Editing a minibinder against a TfoX N-terminal domain-containing protein

The target is a TfoX N-terminal domain-containing protein from Rhodobacterales.

Target sequence: MPHNPDMAKQMRQDLGDLEGLTEQKMFGGLCYLHHGNMIGGVGPKGALYRTGKGALARALTLPGTTQMEMGGRKMGGFARLSNDAFADETTRLALTRMALDFVTTLPPKAPRS

Starting binder: MEEEVIKYGKEHIKELRNGNYEEEYDDDGEIVIVFFKYKSGDKIKYAVVWYDYETKEFGLALSNLFD

Predicted starting complex, target first:
Amino acid sequence: MPHNPDMAKQMRQDLGDLEGLTEQKMFGGLCYLHHGNMIGGVGPKGALYRTGKGALARALTLPGTTQMEMGGRKMGGFARLSNDAFADETTRLALTRMALDFVTTLPPKAPRS
Amino acid sequence: MEEEVIKYGKEHIKELRNGNYEEEYDDDGEIVIVFFKYKSGDKIKYAVVWYDYETKEFGLALSNLFD
Repeated sequence: MPHNPDMAKQMRQDLGDLEGLTEQKMFGGLCYLHHGNMIGGVGPKGALYRTGKGALARALTLPGTTQMEMGGRKMGGFARLSNDAFADETTRLALTRMALDFVTTLPPKAPRS
Repeated sequence: MEEEVIKYGKEHIKELRNGNYEEEYDDDGEIVIVFFKYKSGDKIKYAVVWYDYETKEFGLALSNLFD
């Protein structure tokens, strides 16, 4: 399994009844989007939240969060939450709030054919 | 901007140059990310290439986002 299905279910529950919410399997994980814009997702090593650059410093104060890095370079605006720390409802919901606050300000993504 | 990110990917990943790949993109006004899925021989491979509007730098990883 490329991702933990229990964690994916929990992330879906955390997002609640969000208008425009969709789910997509993306390259080893499960991603949730708001009108086509990535909110976050779940993979084998934990969860990912698009907090945006403005909230990232605050997100990184939470236990078990780290700056997203790929190919030896930081990717701005994403916080990763470890599998162990995902069980902490306070941290998980705080990250969810930050991601929703950021992503819902974005214009809807143009549909792909 | 996604076209420039795709160009960067093709400059650094030769398997993308013939156009035989699938892509998705995501642009939040702070970074633009292109996710590639492509064949390399008989294998399916993944890459993530992005551009940061603030730093004006590209990033590239030969993996998927969630690995």

All structures and binding changes described here are computational predictions, not laboratory observations.

1. The first round makes Tyr25Ile + Tyr46Pro + Glu54Asp + Gly59Asn in the binder. Tyr25 packs against the target's Lys109 and hydrogen-bonds to it through the backbone, Tyr46 rests on target Phe27, Glu54 forms a salt bridge with target Lys53, and Gly59 grazes target Arg73. Predicted binding is improved, and all four edits are kept. Ile25 retains the backbone bond and Asp54 the salt bridge, while Pro46 makes no lasting contact. Asn59 now packs against and hydrogen-bonds to Arg73, and binder Trp50 gains a bond to the backbone of target Lys74. A firmer hold on that target loop is a plausible explanation, though no single edit can take the credit.

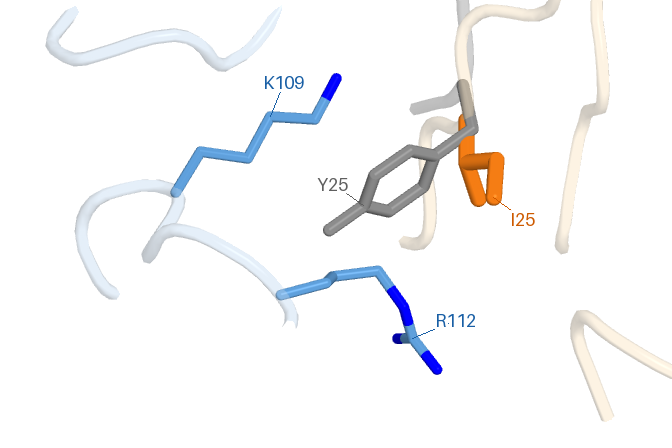
Tyr25Ile near target Lys109 and Arg112, with the old side chain in gray, the new one in orange and target residues in blue. Each close-up shows one of several predicted models, with close polar atoms joined by dashes; the text follows the consensus of the predictions, so the two can differ.

2. Next comes Asp54Pro + Phe58Leu. Asp54, in a binder loop, pairs with the target's Lys53, and Phe58 only brushes target Arg73. The variant scores far below the best design so far and is dropped. No reliable bound structure emerges. Proline removes the negative charge and restricts the loop's backbone, while the smaller leucine might support the binder's fold less well; either could be responsible.

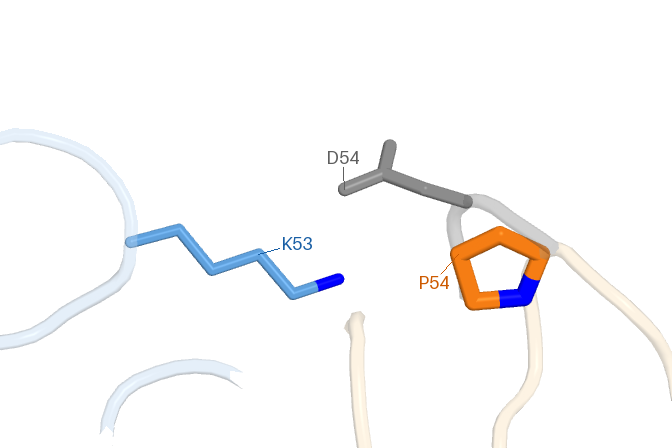
Asp54Pro beside target Lys53, with the variant superimposed on the earlier design's pose.

3. Asp26Leu replaces a binder strand residue that makes a salt bridge with the target's Arg50. Predicted binding is essentially unchanged, so Asp26 stays. The leucine packs against target Phe27, Met38 and Arg50. Nonpolar contact seems to make up for the lost charge pair, suggesting that this site has both a greasy and a polar side to offer.

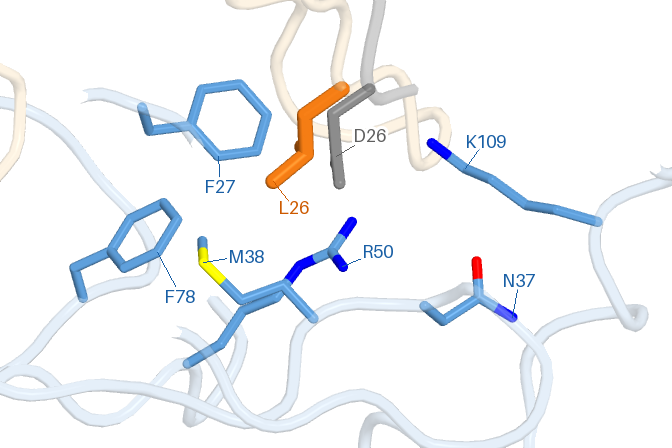
Asp26Leu among target Phe27, Asn37, Met38 and Arg50.

4. Glu57Tyr + Ala61Leu alters two residues on the binder's fourth strand. Glu57 is salt-bridged to the target's Arg73, and Ala61 sits against target Met70. The pair is predicted to weaken binding severely and is discarded. With no trustworthy pose to inspect, the cause is uncertain. Both replacements are larger, so crowding against the target loop that carries Met70 and Arg73 is one possibility.

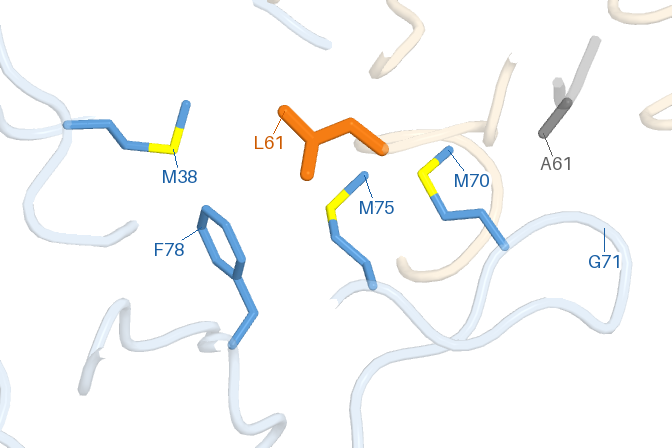
Ala61Leu near target Met70, Gly71 and Met75, with the variant superimposed on the earlier design's pose.

5. Glu57Gln alone neutralizes the binder's salt-bridge partner for target Arg73 while preserving its size. The variant scores level with the best design so far and is not adopted. Gln57 has no persistent contact with the target, so the salt bridge appears to be worth little, as is common for exposed charge pairs. Its loss alone is unlikely to explain round 4.

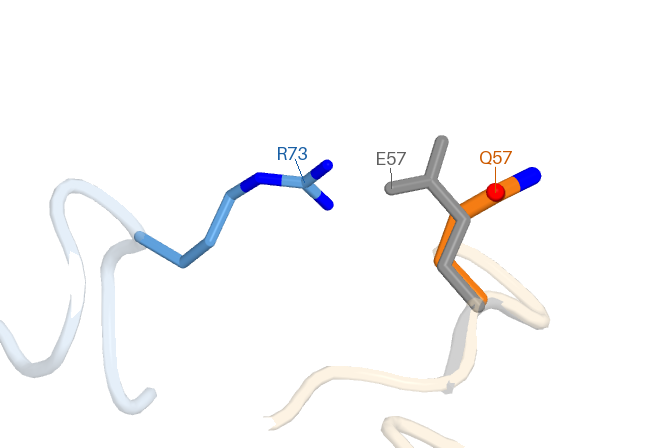
Glu57Gln beside target Arg73.

6. Ala61Val enlarges the binder side chain that rests on target Met70. Predicted binding hardly moves, and alanine is retained. Valine keeps the Met70 contact and also reaches target Gly71. There is apparently room for a little more bulk but no reward for it; whether leucine exceeds that room remains open.

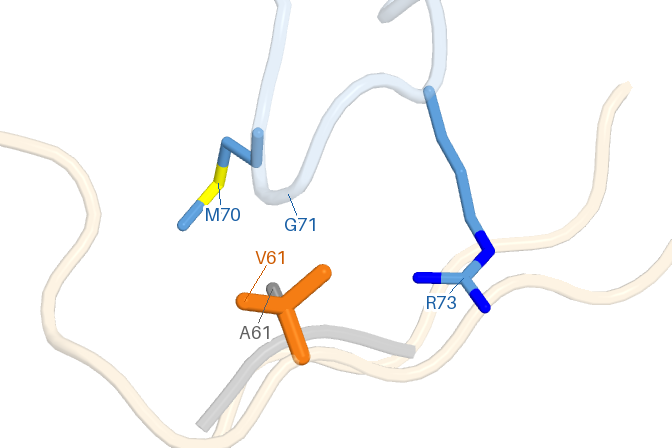
Ala61Val against target Met70, Gly71 and Arg73.

7. Glu30Phe + Leu65Ile changes two binder loops. Glu30 packs against the target's Gly52, Lys53 and Phe102 and hydrogen-bonds to the Lys53 backbone. Leu65 lies among target Phe27, Met38, Leu48 and Met75, with a backbone-to-backbone bond to Phe27. Predicted binding is reduced, and neither edit is kept. Phe30 touches only Phe102, while Ile65 touches Leu48 and target Met70. Each position gives up a hydrogen bond and some packing, so this round cannot say which loss matters.

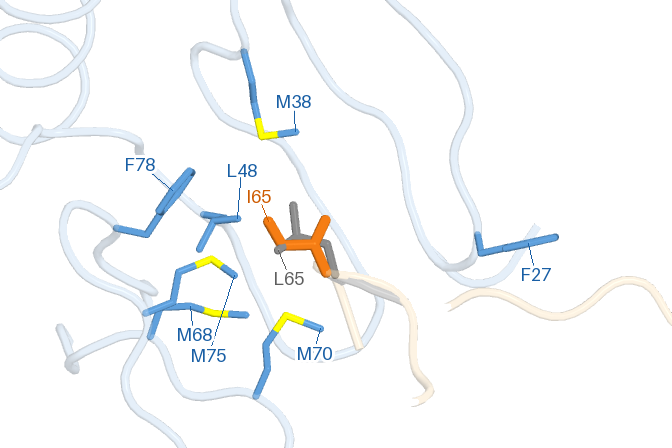
Leu65Ile among target Phe27, Met38, Leu48, Met70 and Met75.

8. Asp54Glu restores the binder's original residue opposite target Lys53, where the aspartate makes a salt bridge. There is no appreciable change in predicted binding, and Asp54 remains. Glutamate makes the same bridge, so either acid seems to serve. The gain in round 1 therefore probably comes from among the other three edits.

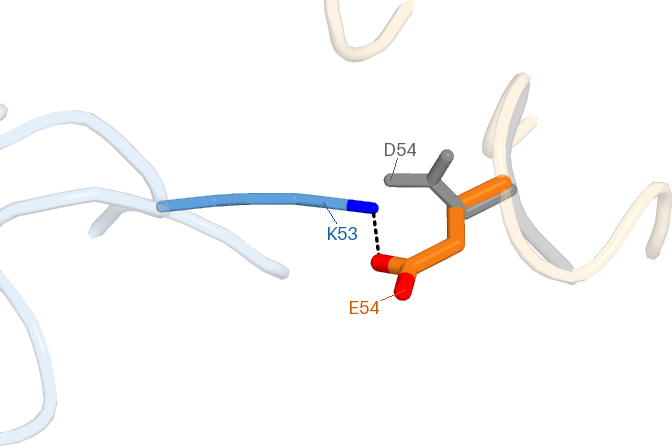
Asp54Glu opposite target Lys53.

9. This round tries Phe35Lys + Asp67Glu. Phe35, on the binder's second strand, packs against target Phe27 and Met38, and the terminal Asp67 is only loosely near target Gly28, Lys45 and Arg80. The variant scores below the best design so far and is set aside. Lys35 keeps Phe27 but loses Met38, and the backbone of Glu67 bonds to Lys45. A positive charge may be unwelcome beside this nonpolar patch, but the contacts do not single out a cause.

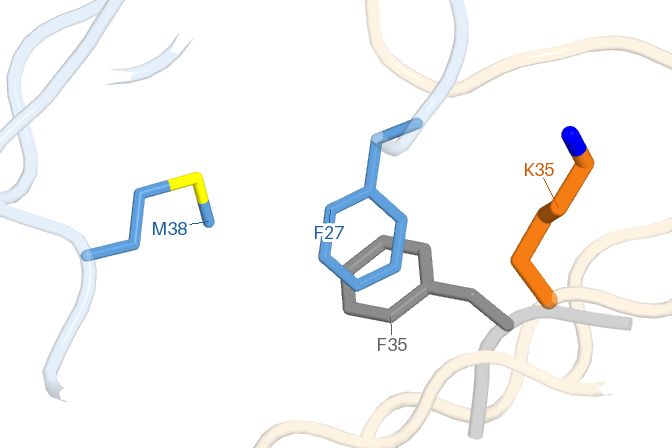
Phe35Lys next to target Phe27 and Met38.

10. Leu65Ile now appears by itself, changing the binder residue that bonds to the backbone of target Phe27 and packs on Phe27, Met38, Leu48 and Met75. Predicted binding is about the same, so leucine stays. Ile65 lets go of Phe27 and Met38 but packs against Leu48, Met75 and target Met70, while binder Asn64 picks up a bond to the Phe27 backbone. The pocket seems to accept either aliphatic shape, which points to Glu30Phe as the likelier liability in round 7.

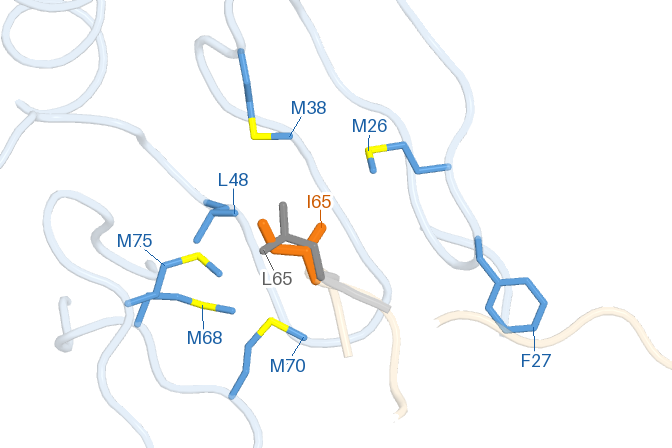
Leu65Ile near target Phe27, Leu48, Met70 and Met75.

11. The edits are Ile25Leu + Asp28Arg + Glu30Asp + Phe66Arg. The backbone of binder Ile25 bonds to target Lys109. Asp28 pairs with target Arg50 and packs against target Phe102 and Leu106, and Glu30 contacts target Gly52, Lys53 and Phe102. Phe66 bonds backbone to backbone with target Phe27 and fills a pocket lined by the target's Gly28, Gly29, Gly41, Val42, Gly43 and Leu48. Predicted binding is sharply reduced, and the set is rejected. The variant has no dependable pose. The arginines are the natural suspects, since one would face the like charge of Arg50 and the other would put a charge in a nonpolar pocket, but neither is tested alone.

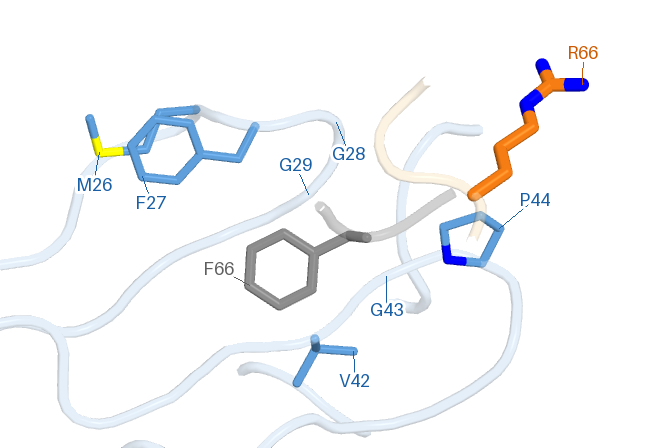
Phe66Arg near target Phe27, Gly28, Gly29 and Val42, with the variant superimposed on the earlier design's pose.

12. Glu30Trp puts a large ring where the binder's glutamate touches target Gly52, Lys53 and Phe102 and bonds to the Lys53 backbone. The edit is predicted to weaken binding and is not kept. Trp30 still packs on Lys53 and Phe102, but the hydrogen bond goes, as does the contact between binder Ile31 and target Phe78. Phe30 brought the same two losses, so an aromatic ring probably sits poorly here and disturbs its neighbor.

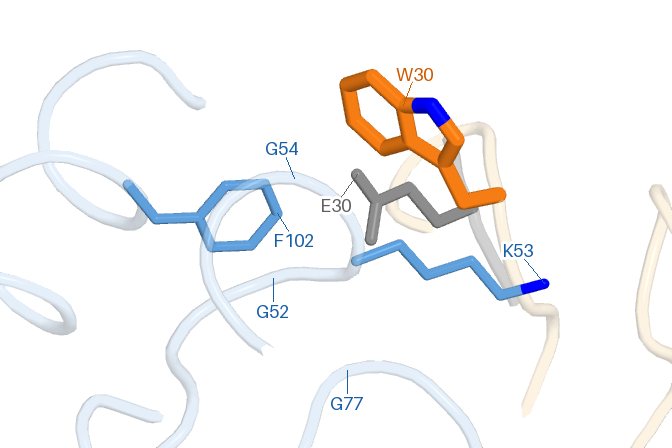
Glu30Trp beside target Gly52, Lys53 and Phe102.

13. Asp26Tyr + Phe35Gln changes the binder's salt-bridge partner for target Arg50 together with the ring that lies on target Phe27 and Met38. The pair scores above the best design so far and is carried forward. Tyr26 packs against Phe27, Met38 and target Asn37, and hydrogen-bonds to both Arg50 and the Met38 backbone. Gln35 touches only Phe27, and binder Glu24 gains a bond to that residue's backbone. Tyrosine seems to combine the packing that leucine offered with polar bonds it could not make. The smaller, neutral Gln35 may leave room for it, so the gain belongs to the pair.

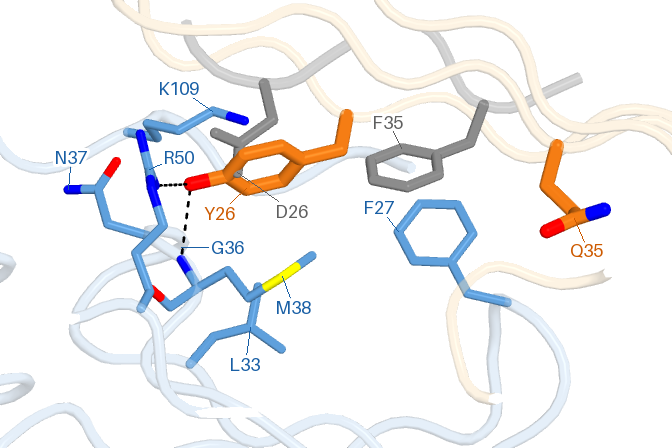
Asp26Tyr + Phe35Gln around target Phe27, Asn37, Met38 and Arg50.

14. In Glu24Val + Leu65Trp, the outgoing binder glutamate packs on target Met26 and Phe27 and bonds to the Phe27 backbone. Leu65 also bonds to that backbone, and contacts target Phe27, Met38, Leu48, Met70 and Met75. Predicted binding is reduced, and both edits are dropped. Val24 keeps only its packing on Phe27. Trp65 holds the backbone bond, Phe27 and Met75, but trades the other three for target Met68 and Phe78. The lost bond at position 24, a ring too large to sit where leucine does, or both could account for this.

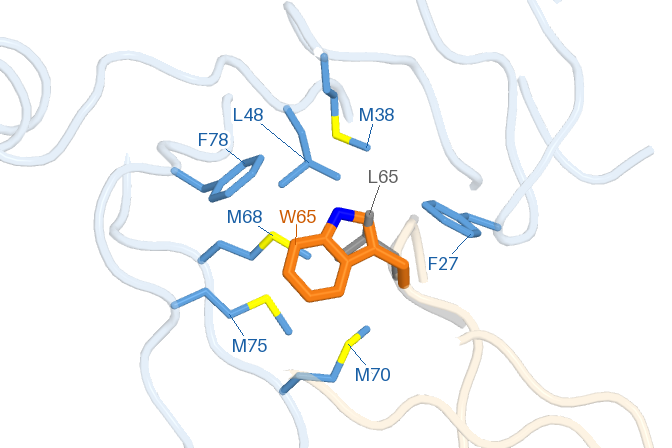
Leu65Trp among target Phe27, Leu48, Met68, Met75 and Phe78.

15. Now comes Glu30Phe + Leu60Ser + Leu65Gln + Phe66Leu. In the current binder, Glu30 rests on target Leu106 and Leu60 skims target Arg73. Leu65 and Phe66 both bond to the backbone of target Phe27, the first packing among target Leu48 and nearby methionines, the second in the glycine-lined pocket. The variant scores far below the best design so far and is abandoned. Positions 30 and 60 keep their contacts, but Gln65 reaches only target Gly71 and Leu66 only target Met70. The binder's tail has left its site, plausibly because glutamine is too polar and leucine cannot lie against glycines as a flat ring does, although the other edits may contribute.

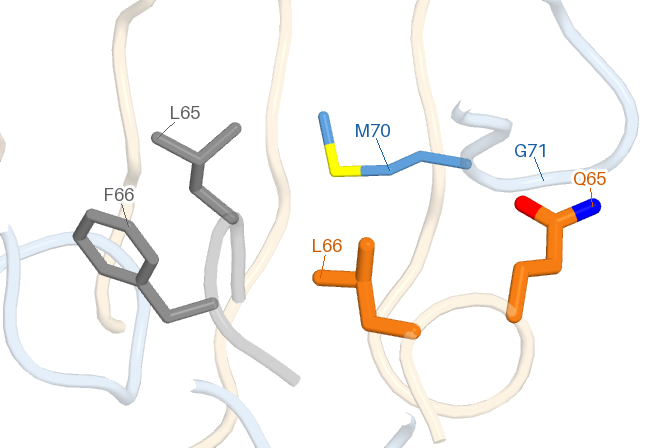
Phe66Leu + Leu65Gln near target Met70 and Gly71, with the old binder superimposed on the new pose.

16. Asn64Pro changes the binder loop residue just before Leu65, which packs against target Phe27 and Gly28. Predicted binding is improved, and the edit is kept. Pro64 makes only glancing contact with Phe27 and target Met70, and Leu65 loses Met70 and target Met38, but binder Asp67 gains a salt bridge with target Arg80. Direct packing does not explain the gain. Proline may instead stiffen the tail in a shape that suits binding.

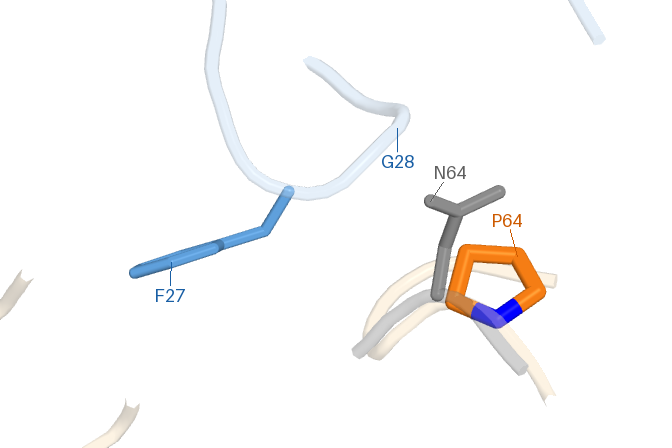
Asn64Pro beside target Phe27 and Gly28.

The best design overall comes from round 16 and carries Tyr25Ile + Asp26Tyr + Phe35Gln + Tyr46Pro + Glu54Asp + Gly59Asn + Asn64Pro. It scores far above the starting binder, and its interface is predicted with confidence.

Final binder: MEEEVIKYGKEHIKELRNGNYEEEIYDDGEIVIVQFKYKSGDKIKPAVVWYDYDTKEFNLALSPLFD

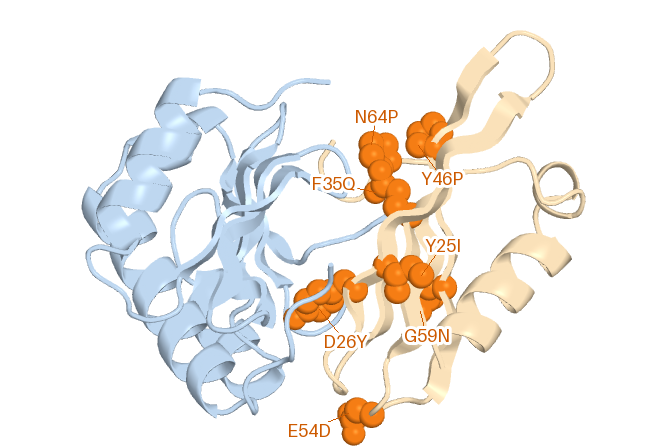
The whole final complex, with the target in pale blue, the binder in pale orange and side chains that differ from the start as orange spheres.

The predictions favor a binder that surrounds the target's Phe27 and fills the nonpolar surface beside it. That means a flat aromatic ring at binder position 66 for the glycine-lined pocket, leucine or isoleucine at 65 against target Leu48 and Met75, and proline at 64. Tyrosine at 26, together with glutamine at 35, supplies both packing and hydrogen bonds around target Met38 and Arg50. The binder's Ile31, Val48, Trp50 and a small residue at 61 cover the patch formed by target Met70, Met75 and Phe78, with Asn59 against target Arg73.

Around the rim, the favored design sets binder acids against target bases: Asp28 with Arg50, Asp52 and either acid at 54 with Lys53, Asp67 with Arg80, and Glu2 with Arg112. The charge at binder position 57 appears dispensable. The predictions argue against aromatic rings at 30. More tentatively, because these edits come only in combination, they disfavor positive charges at 28, 35 and 66, proline at 54, extra bulk at 57 and 61 together, a polar or oversized residue at 65, and giving up the ring at 66.